The binder, a nanobody, covers a largely helical surface of its target, together with a neighboring strand and several loops. The target is a ribosomal protein/NADH dehydrogenase domain-containing protein from Saccharomycetales.

Target sequence: MSQMFPKLPTGRFTRQFARLNNIANFPNSAVRVPATVNRLELVLKQNVQQGHMGLHQFKKWNLPTIQFHNPELCIVVKRVKVESKDEALKVPASLVINYTDGTSKTFDCKNKRSEDIMTQFIDLTGAEKVPDSEIPVWGRK

Starting nanobody sequence: QVQLQESGGGLVQAGGSLRLSCAVSGIDFSDIPMYWYRQAPGKQRELVAIIDSGGSTAYADSAKGRFTISRDNTKNTVYLQMDNLKPEDTAVYYCNAIINYRAYWGQGTQVTVSS

Predicted complex (target, then binder):
Amino acid sequence: MSQMFPKLPTGRFTRQFARLNNIANFPNSAVRVPATVNRLELVLKQNVQQGHMGLHQFKKWNLPTIQFHNPELCIVVKRVKVESKDEALKVPASLVINYTDGTSKTFDCKNKRSEDIMTQFIDLTGAEKVPDSEIPVWGRK
Amino acid sequence: QVQLQESGGGLVQAGGSLRLSCAVSGIDFSDIPMYWYRQAPGKQRELVAIIDSGGSTAYADSAKGRFTISRDNTKNTVYLQMDNLKPEDTAVYYCNAIINYRAYWGQGTQVTVSS
Repeated sequence: MSQMFPKLPTGRFTRQFARLNNIANFPNSAVRVPATVNRLELVLKQNVQQGHMGLHQFKKWNLPTIQFHNPELCIVVKRVKVESKDEALKVPASLVINYTDGTSKTFDCKNKRSEDIMTQFIDLTGAEKVPDSEIPVWGRK
Repeated sequence: QVQLQESGGGLVQAGGSLRLSCAVSGIDFSDIPMYWYRQAPGKQRELVAIIDSGGSTAYADSAKGRFTISRDNTKNTVYLQMDNLKPEDTAVYYCNAIINYRAYWGQGTQVTVSS
């Protein structure tokens, strides 16, 4: 658990606006995904064991900001229920990018940190940073 | 299955008002943030307003001071009161909920503001 509190925009905010501002601008996650990407899929277990922690953190912290800036992007999270350790070891932790041309790419997220997953997401999608002037900041003042 | 259905759109003259409704079925939405978006012809879908589960609201600059988002948890319904409407508010308005990272959208309701 390396990230307990995301870095918020500068200025004074009430706690309520801090949550909304964090949805708009979690670090490194305010990106615009090209229209060539039509679907994002995450496949992971319900628990974090066997190397799923990074993808769980990406889902929890990075994904809401990505979704905020890409409201038409279809996002699906597939959680796999496992009943034994043997089954758990076989479940992938995957980030799947589906493109409008019908192709896809899969990144193996096992034992990866959420920051590395975010970097790979940008590389695979061609996503670009949203300029700071286009990121809403609520409750300043 | 979760379903969102917008209503209340229509044709209105500039300076007029409309109240949009979004009925949510298939889940108790009381702990879920709700959103209004709009999409004008030839433009990308844009955020209009947010209401969180505790009733806190936020607005896009284009809506601030003219639009009011509210929710009635007993009716599983979110509202968008739109006052002092302008021709540039002409768009299809969509309500949106995110549940377990899956986005749900209504079919949209057309708002047309004539000058």

All structures and binding changes described here are computational predictions, not observations. Numbering runs sequentially along each chain and follows no antibody scheme.

At the start, binder Tyr101 in the CDR3 loop lies against target Lys59, Leu63, Pro64 and Val77, while binder Ile98 meets target Gln67. CDR2 faces target Gln16, Leu20 and Trp138, and the framework covers target Phe68, Pro71, Glu72 and Trp138. Every substitution is made in the binder, and each variant is compared with the working design, the best so far.

## Variant 1: Ile98 and Ala103

With arginine in place of Ile98 and methionine in place of Ala103, predicted binding deteriorates sharply. Both original CDR3 residues meet target Gln67, the alanine only lightly. The variant cannot be placed reliably on the target, so crowding by the longer side chains is only a possible cause. The starting design stays.

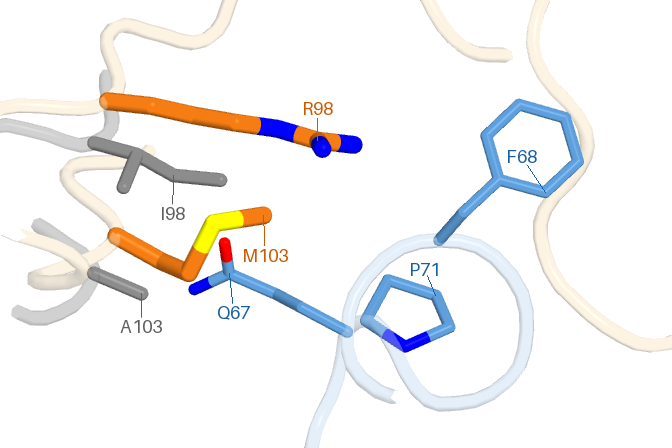
Arg98 and Met103 with target Gln67, Phe68 and Pro71; old side chains are gray, new ones orange and target residues blue. The close-ups each come from a single predicted structure, whose polar contacts are dashed; the text counts only contacts that most of the models share.

## Variant 2: Ala58 and Ala103

Carrying leucine in place of Ala58 and tyrosine in place of Ala103, the binder forms a much weaker predicted interaction. Ala58 in CDR2 rests against target Trp138, and Ala103 grazes target Gln67. Either site may lack room for a large side chain, though no dependable structure emerges to show it. Both alanines remain.

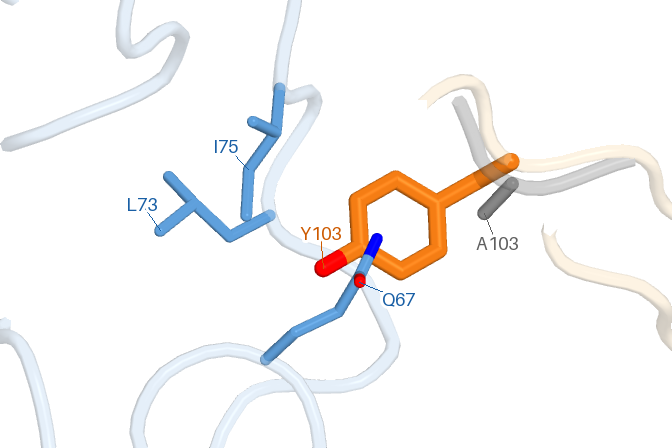
Tyr103, overlaid on the earlier design's pose, with target Gln67, Leu73 and Ile75.

## Variant 3: Asn100

Between the working design and a variant with glutamate in place of Asn100, the better predicted binder is the variant. This CDR3 asparagine has no lasting contact, whereas glutamate just reaches target Arg79 on the strand. A longer, negatively charged side chain plausibly benefits from that positive neighbor. Glu100 is carried forward.

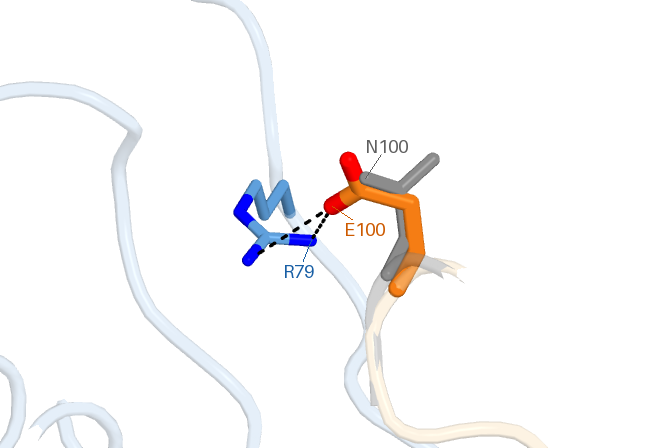
Glutamate in place of Asn100, with target Arg79.

## Variant 4: Ile50 and Tyr59

With threonine in place of Ile50 and leucine in place of Tyr59, modelled binding falls steeply. In CDR2, Ile50 nestles against target Leu20 and Trp138, and Tyr59 makes a backbone hydrogen bond with that tryptophan. The smaller, more polar threonine may cover this hydrophobic patch poorly, but the new contacts are uncertain and either substitution could be responsible. Neither is kept.

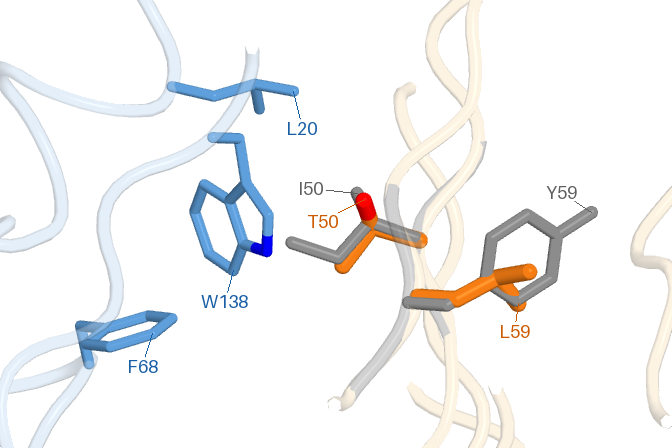
Thr50 and Leu59, overlaid on the earlier pose, with target Leu20, Phe68 and Trp138.

## Variant 5: Tyr101

Carrying glutamate in place of Tyr101, the binder is predicted to hold the target far more weakly. The tyrosine lies against target Lys59, Leu63, Pro64 and Val77, hydrogen-bonds to the Lys59 backbone, and makes a backbone hydrogen bond with target Gln67. Glutamate yields no trustworthy arrangement, probably because a charged group cannot replace a ring on this largely nonpolar surface. Tyrosine stays.

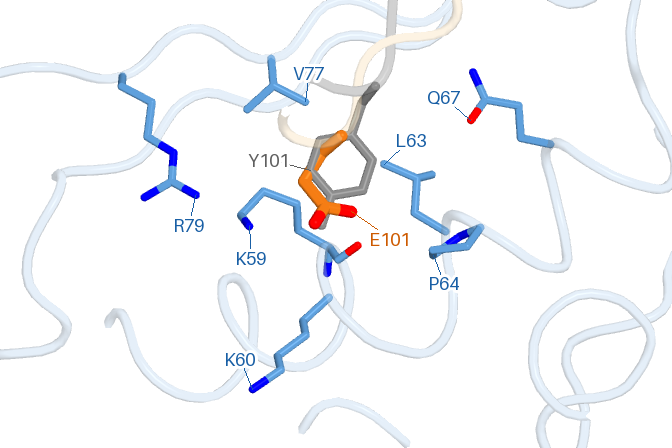
Glutamate in place of Tyr101, with target Lys59, Leu63, Pro64, Gln67 and Val77.

## Variant 6: Pro33 and Tyr35

Between the working design and a variant with aspartate in place of Pro33 and arginine in place of Tyr35, prediction favors the variant. Neither original CDR1 residue engages the target steadily. Asp33 now forms a salt bridge with target Arg19, while Arg35 brushes target Ile23 and Phe68. The charge pair is an appealing explanation, but its effect is not isolated. Both substitutions join the working design.

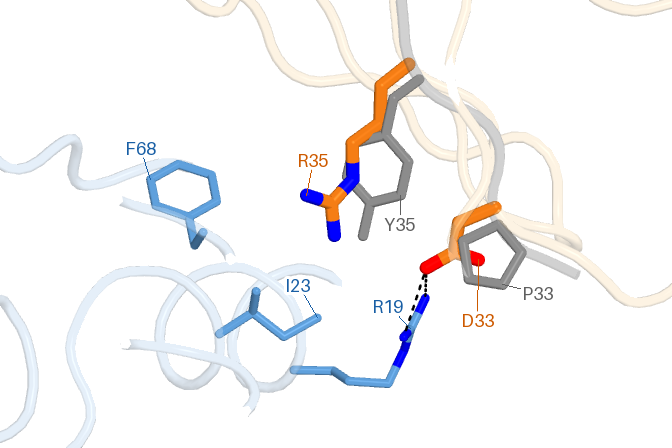
Asp33 and Arg35 with target Arg19, Ile23 and Phe68.

## Variant 7: Asp52 and Ile98

With histidine in place of Asp52 and valine in place of Ile98, computed binding deteriorates greatly. Histidine removes the CDR2 charge that pairs with target Arg19, and valine shortens the side chain resting on target Gln67. The variant's position is unresolved, and the two effects cannot be separated. It is set aside.

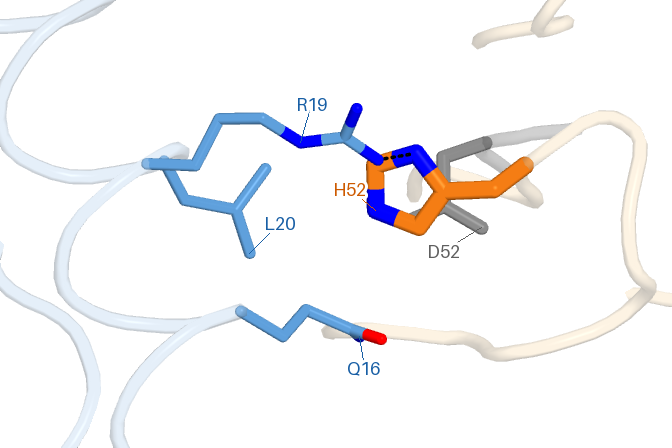
Histidine in place of Asp52, with target Gln16, Arg19 and Leu20.

## Variant 8: Ser56 and Ala58

Carrying glycine in place of Ser56 and methionine in place of Ala58, the binder forms a weaker predicted interaction. In CDR2, the serine's hydrogen bond to target Gln16 gives way to a faint contact. Methionine keeps target Trp138 and also reaches Phe17 and Leu20, so wider hydrophobic contact does not guarantee a better design. The pair is dropped.

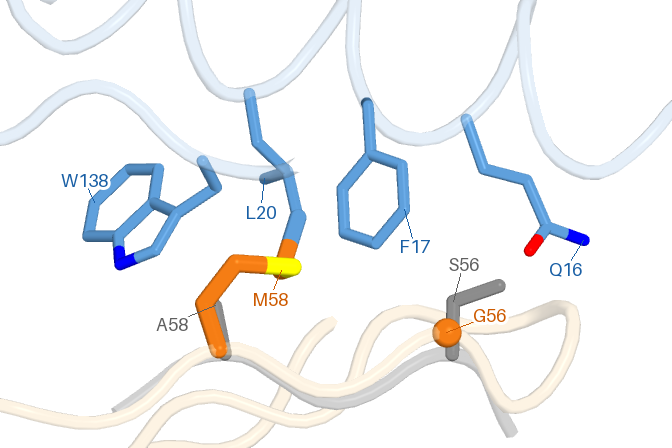
Gly56 and Met58 with target Gln16, Phe17, Leu20 and Trp138.

## Variant 9: Tyr101

Between the working design and a variant with tryptophan in place of Tyr101, neither is clearly the better predicted binder. Tryptophan covers the same patch, extends over target Gln67 and Ile75, and retains the backbone hydrogen bond with Gln67. It loses the bond to the backbone of target Lys59, which the broader ring may offset. Tyrosine is retained.

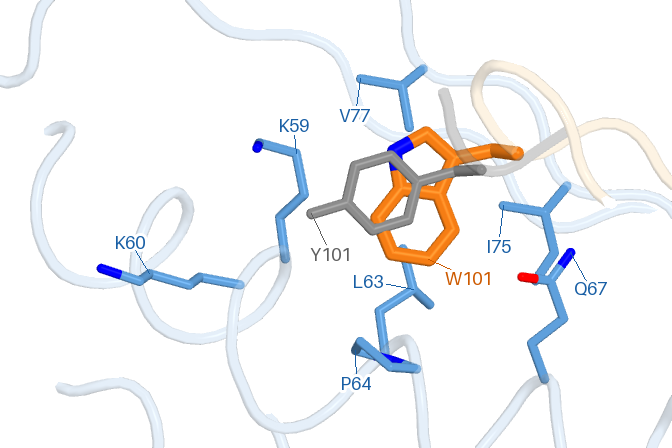
Tryptophan in place of Tyr101, with target Lys59, Leu63, Pro64, Gln67, Ile75 and Val77.

## Variant 10: Asp33 and Ala58

With threonine in place of Asp33 and valine in place of Ala58, predicted binding drops heavily. Threonine cannot keep the salt bridge to target Arg19, and branched valine may fit poorly against target Trp138. No reliable complex is available to test either idea, and the working design stands.

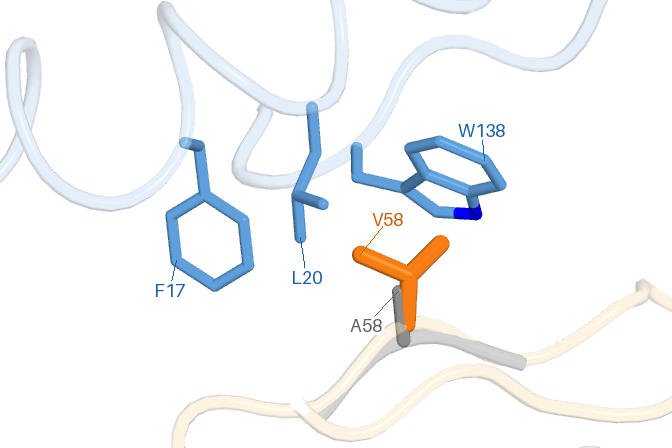
Val58, overlaid on the earlier pose, with target Phe17, Leu20 and Trp138.

## Variant 11: Ser53 and Ser56

Carrying valine in place of Ser53 and glycine in place of Ser56, the binder roughly matches the working design in predicted binding. Position 53 in CDR2 has no persistent contact either way. The Ser56 hydrogen bond to target Gln16 disappears, as does the salt bridge from binder Asp52 to target Arg19, suggesting that neither is essential here. The variant is not adopted.

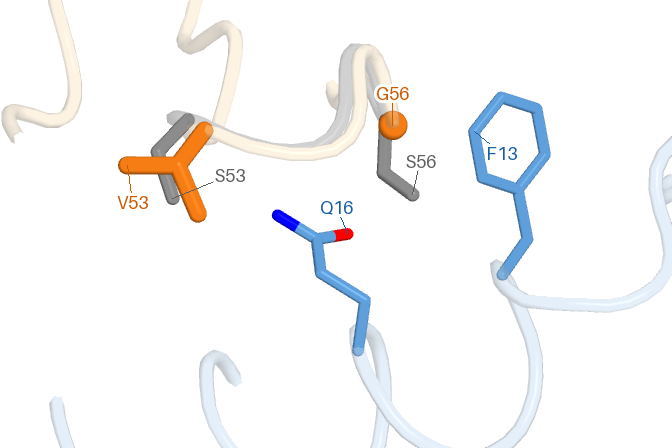
Val53 and Gly56 with target Phe13 and Gln16.

## Variant 12: Phe29 and Thr57

Between the working design and a variant with isoleucine in place of Phe29 and arginine in place of Thr57, the variant is expected to bind better. Position 29 in CDR1 has no stable contact before or after, and position 57 in CDR2 only skims target Phe17 in both. The contacts do not explain this gain. Both substitutions are carried forward.

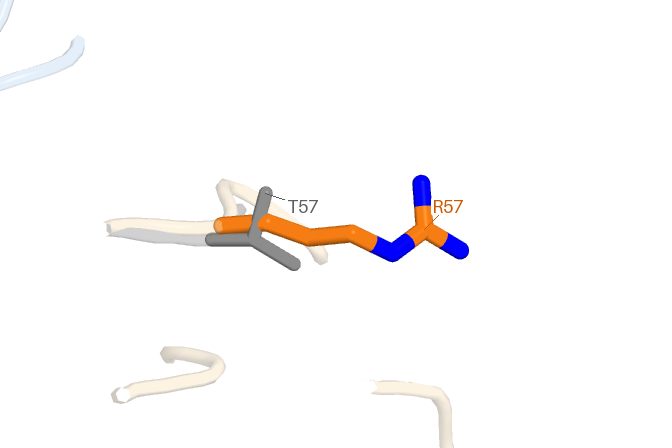
Arginine in place of Thr57, with no target residue near enough to draw.

## Variant 13: Tyr101

With arginine in place of Tyr101, modelled binding worsens severely. The ring against target Leu63, Pro64 and Val77 is gone, and no convincing bound structure remains. Since both charges fare badly here while tryptophan is tolerated, the site appears to prefer an aromatic surface. Tyrosine stays.

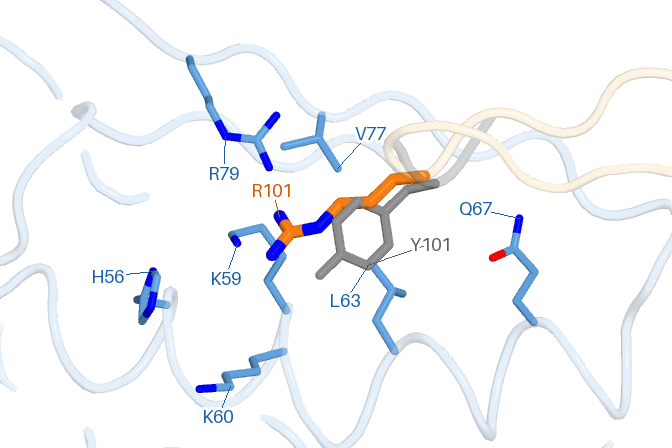
Arg101, overlaid on the earlier pose, with target Lys59, Lys60, Leu63, Gln67, Val77 and Arg79.

## Variant 14: Ala58 and Ile98

Carrying asparagine in place of Ala58 and leucine in place of Ile98, the binder forms a far weaker computed interaction. Asn58 still meets target Trp138 and adds a hydrogen bond to the backbone of target Val137, while Leu98 keeps target Gln67.

Elsewhere, binder Arg35 settles against target Phe68, but framework Leu47 loses target Phe68 and Trp138, and binder Tyr59 loses its backbone bond to Trp138. This rearrangement seems to cost more than it gains, and the pair is dropped.

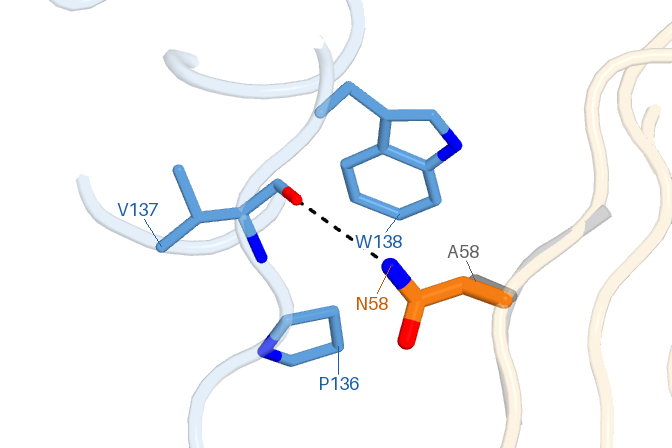
Asn58 with target Pro136, Val137 and Trp138, the old binder overlaid on the new pose.

## Variant 15: Asp33 and Arg102

Between the working design and a variant with asparagine in place of Asp33 and lysine in place of Arg102, prediction favors the working design by a wide margin. Asn33 loses the salt bridge to target Arg19 and merely grazes target Ile23. In CDR3, Lys102 gives up light contacts with target Ile75 and Val76. Asparagine resembles aspartate in shape, which hints that charge matters, although the lysine may share the blame. Neither is kept.

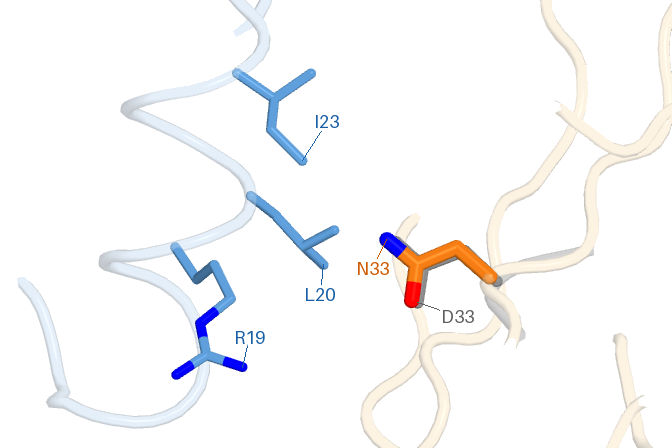
Asparagine in place of Asp33, with target Arg19, Leu20 and Ile23.

## Variant 16: Arg35 and Tyr101

With serine in place of Arg35 and leucine in place of Tyr101, predicted binding deteriorates sharply. Serine may be too short to reach target Ile23 and Phe68. Leucine is hydrophobic but lacks both the ring and the hydroxyl that bonds to the backbone of target Lys59. The new contacts are unresolved, and either change may contribute. The variant is set aside.

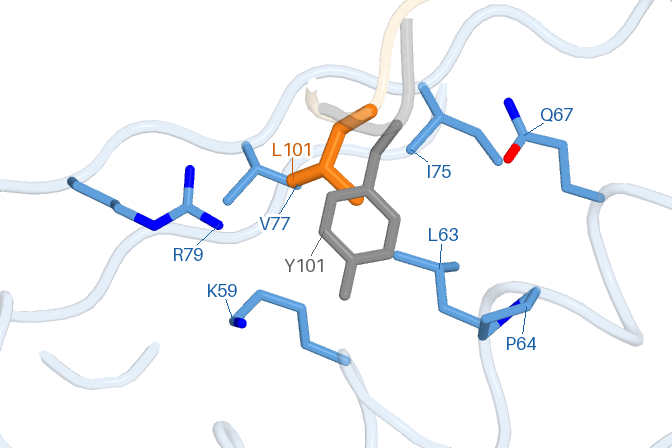
Leu101, overlaid on the earlier pose, with target Lys59, Leu63, Pro64, Gln67 and Val77.

## What the predictions favor

The best design overall is variant 12, predicted to bind far better than the start. It carries Ile29, Asp33, Arg35, Arg57 and Glu100.

Final sequence: QVQLQESGGGLVQAGGSLRLSCAVSGIDISDIDMRWYRQAPGKQRELVAIIDSGGSRAYADSAKGRFTISRDNTKNTVYLQMDNLKPEDTAVYYCNAIIEYRAYWGQGTQVTVSS

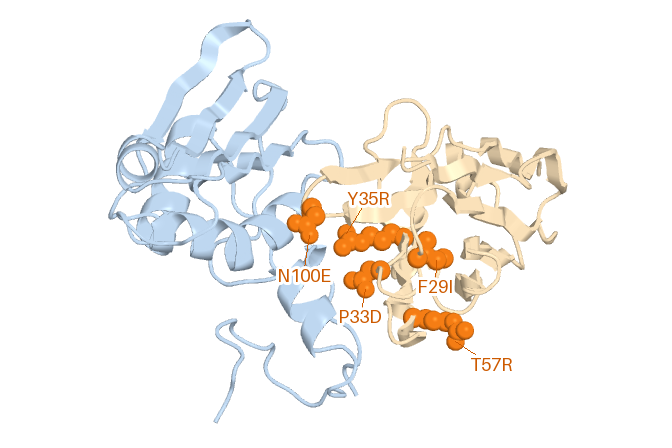
The whole final complex, with the target pale blue, the binder pale orange and side chains that differ from the start as orange spheres.

The predictions favor acidic side chains opposite the target's arginines. In the confidently modelled final complex, binder Asp33 and Glu100 form salt bridges with target Arg19 and Arg79, respectively. Framework Arg45 makes the reverse pairing with target Glu72.

They also favor tyrosine or tryptophan at binder position 101, and intact hydrophobic cover elsewhere: binder Leu47, Ile50 and a small Ala58 around target Trp138, supported by the Tyr59 backbone bond; binder Tyr37 and Trp105 on target Pro71; and binder Ile98 on target Gln67.

The clearest thing to avoid is a charge at position 101. Neutralizing Asp33, enlarging Ala58 or Ala103, and replacing Ile50 or Ile98 also look unfavorable, though that evidence comes only from paired substitutions.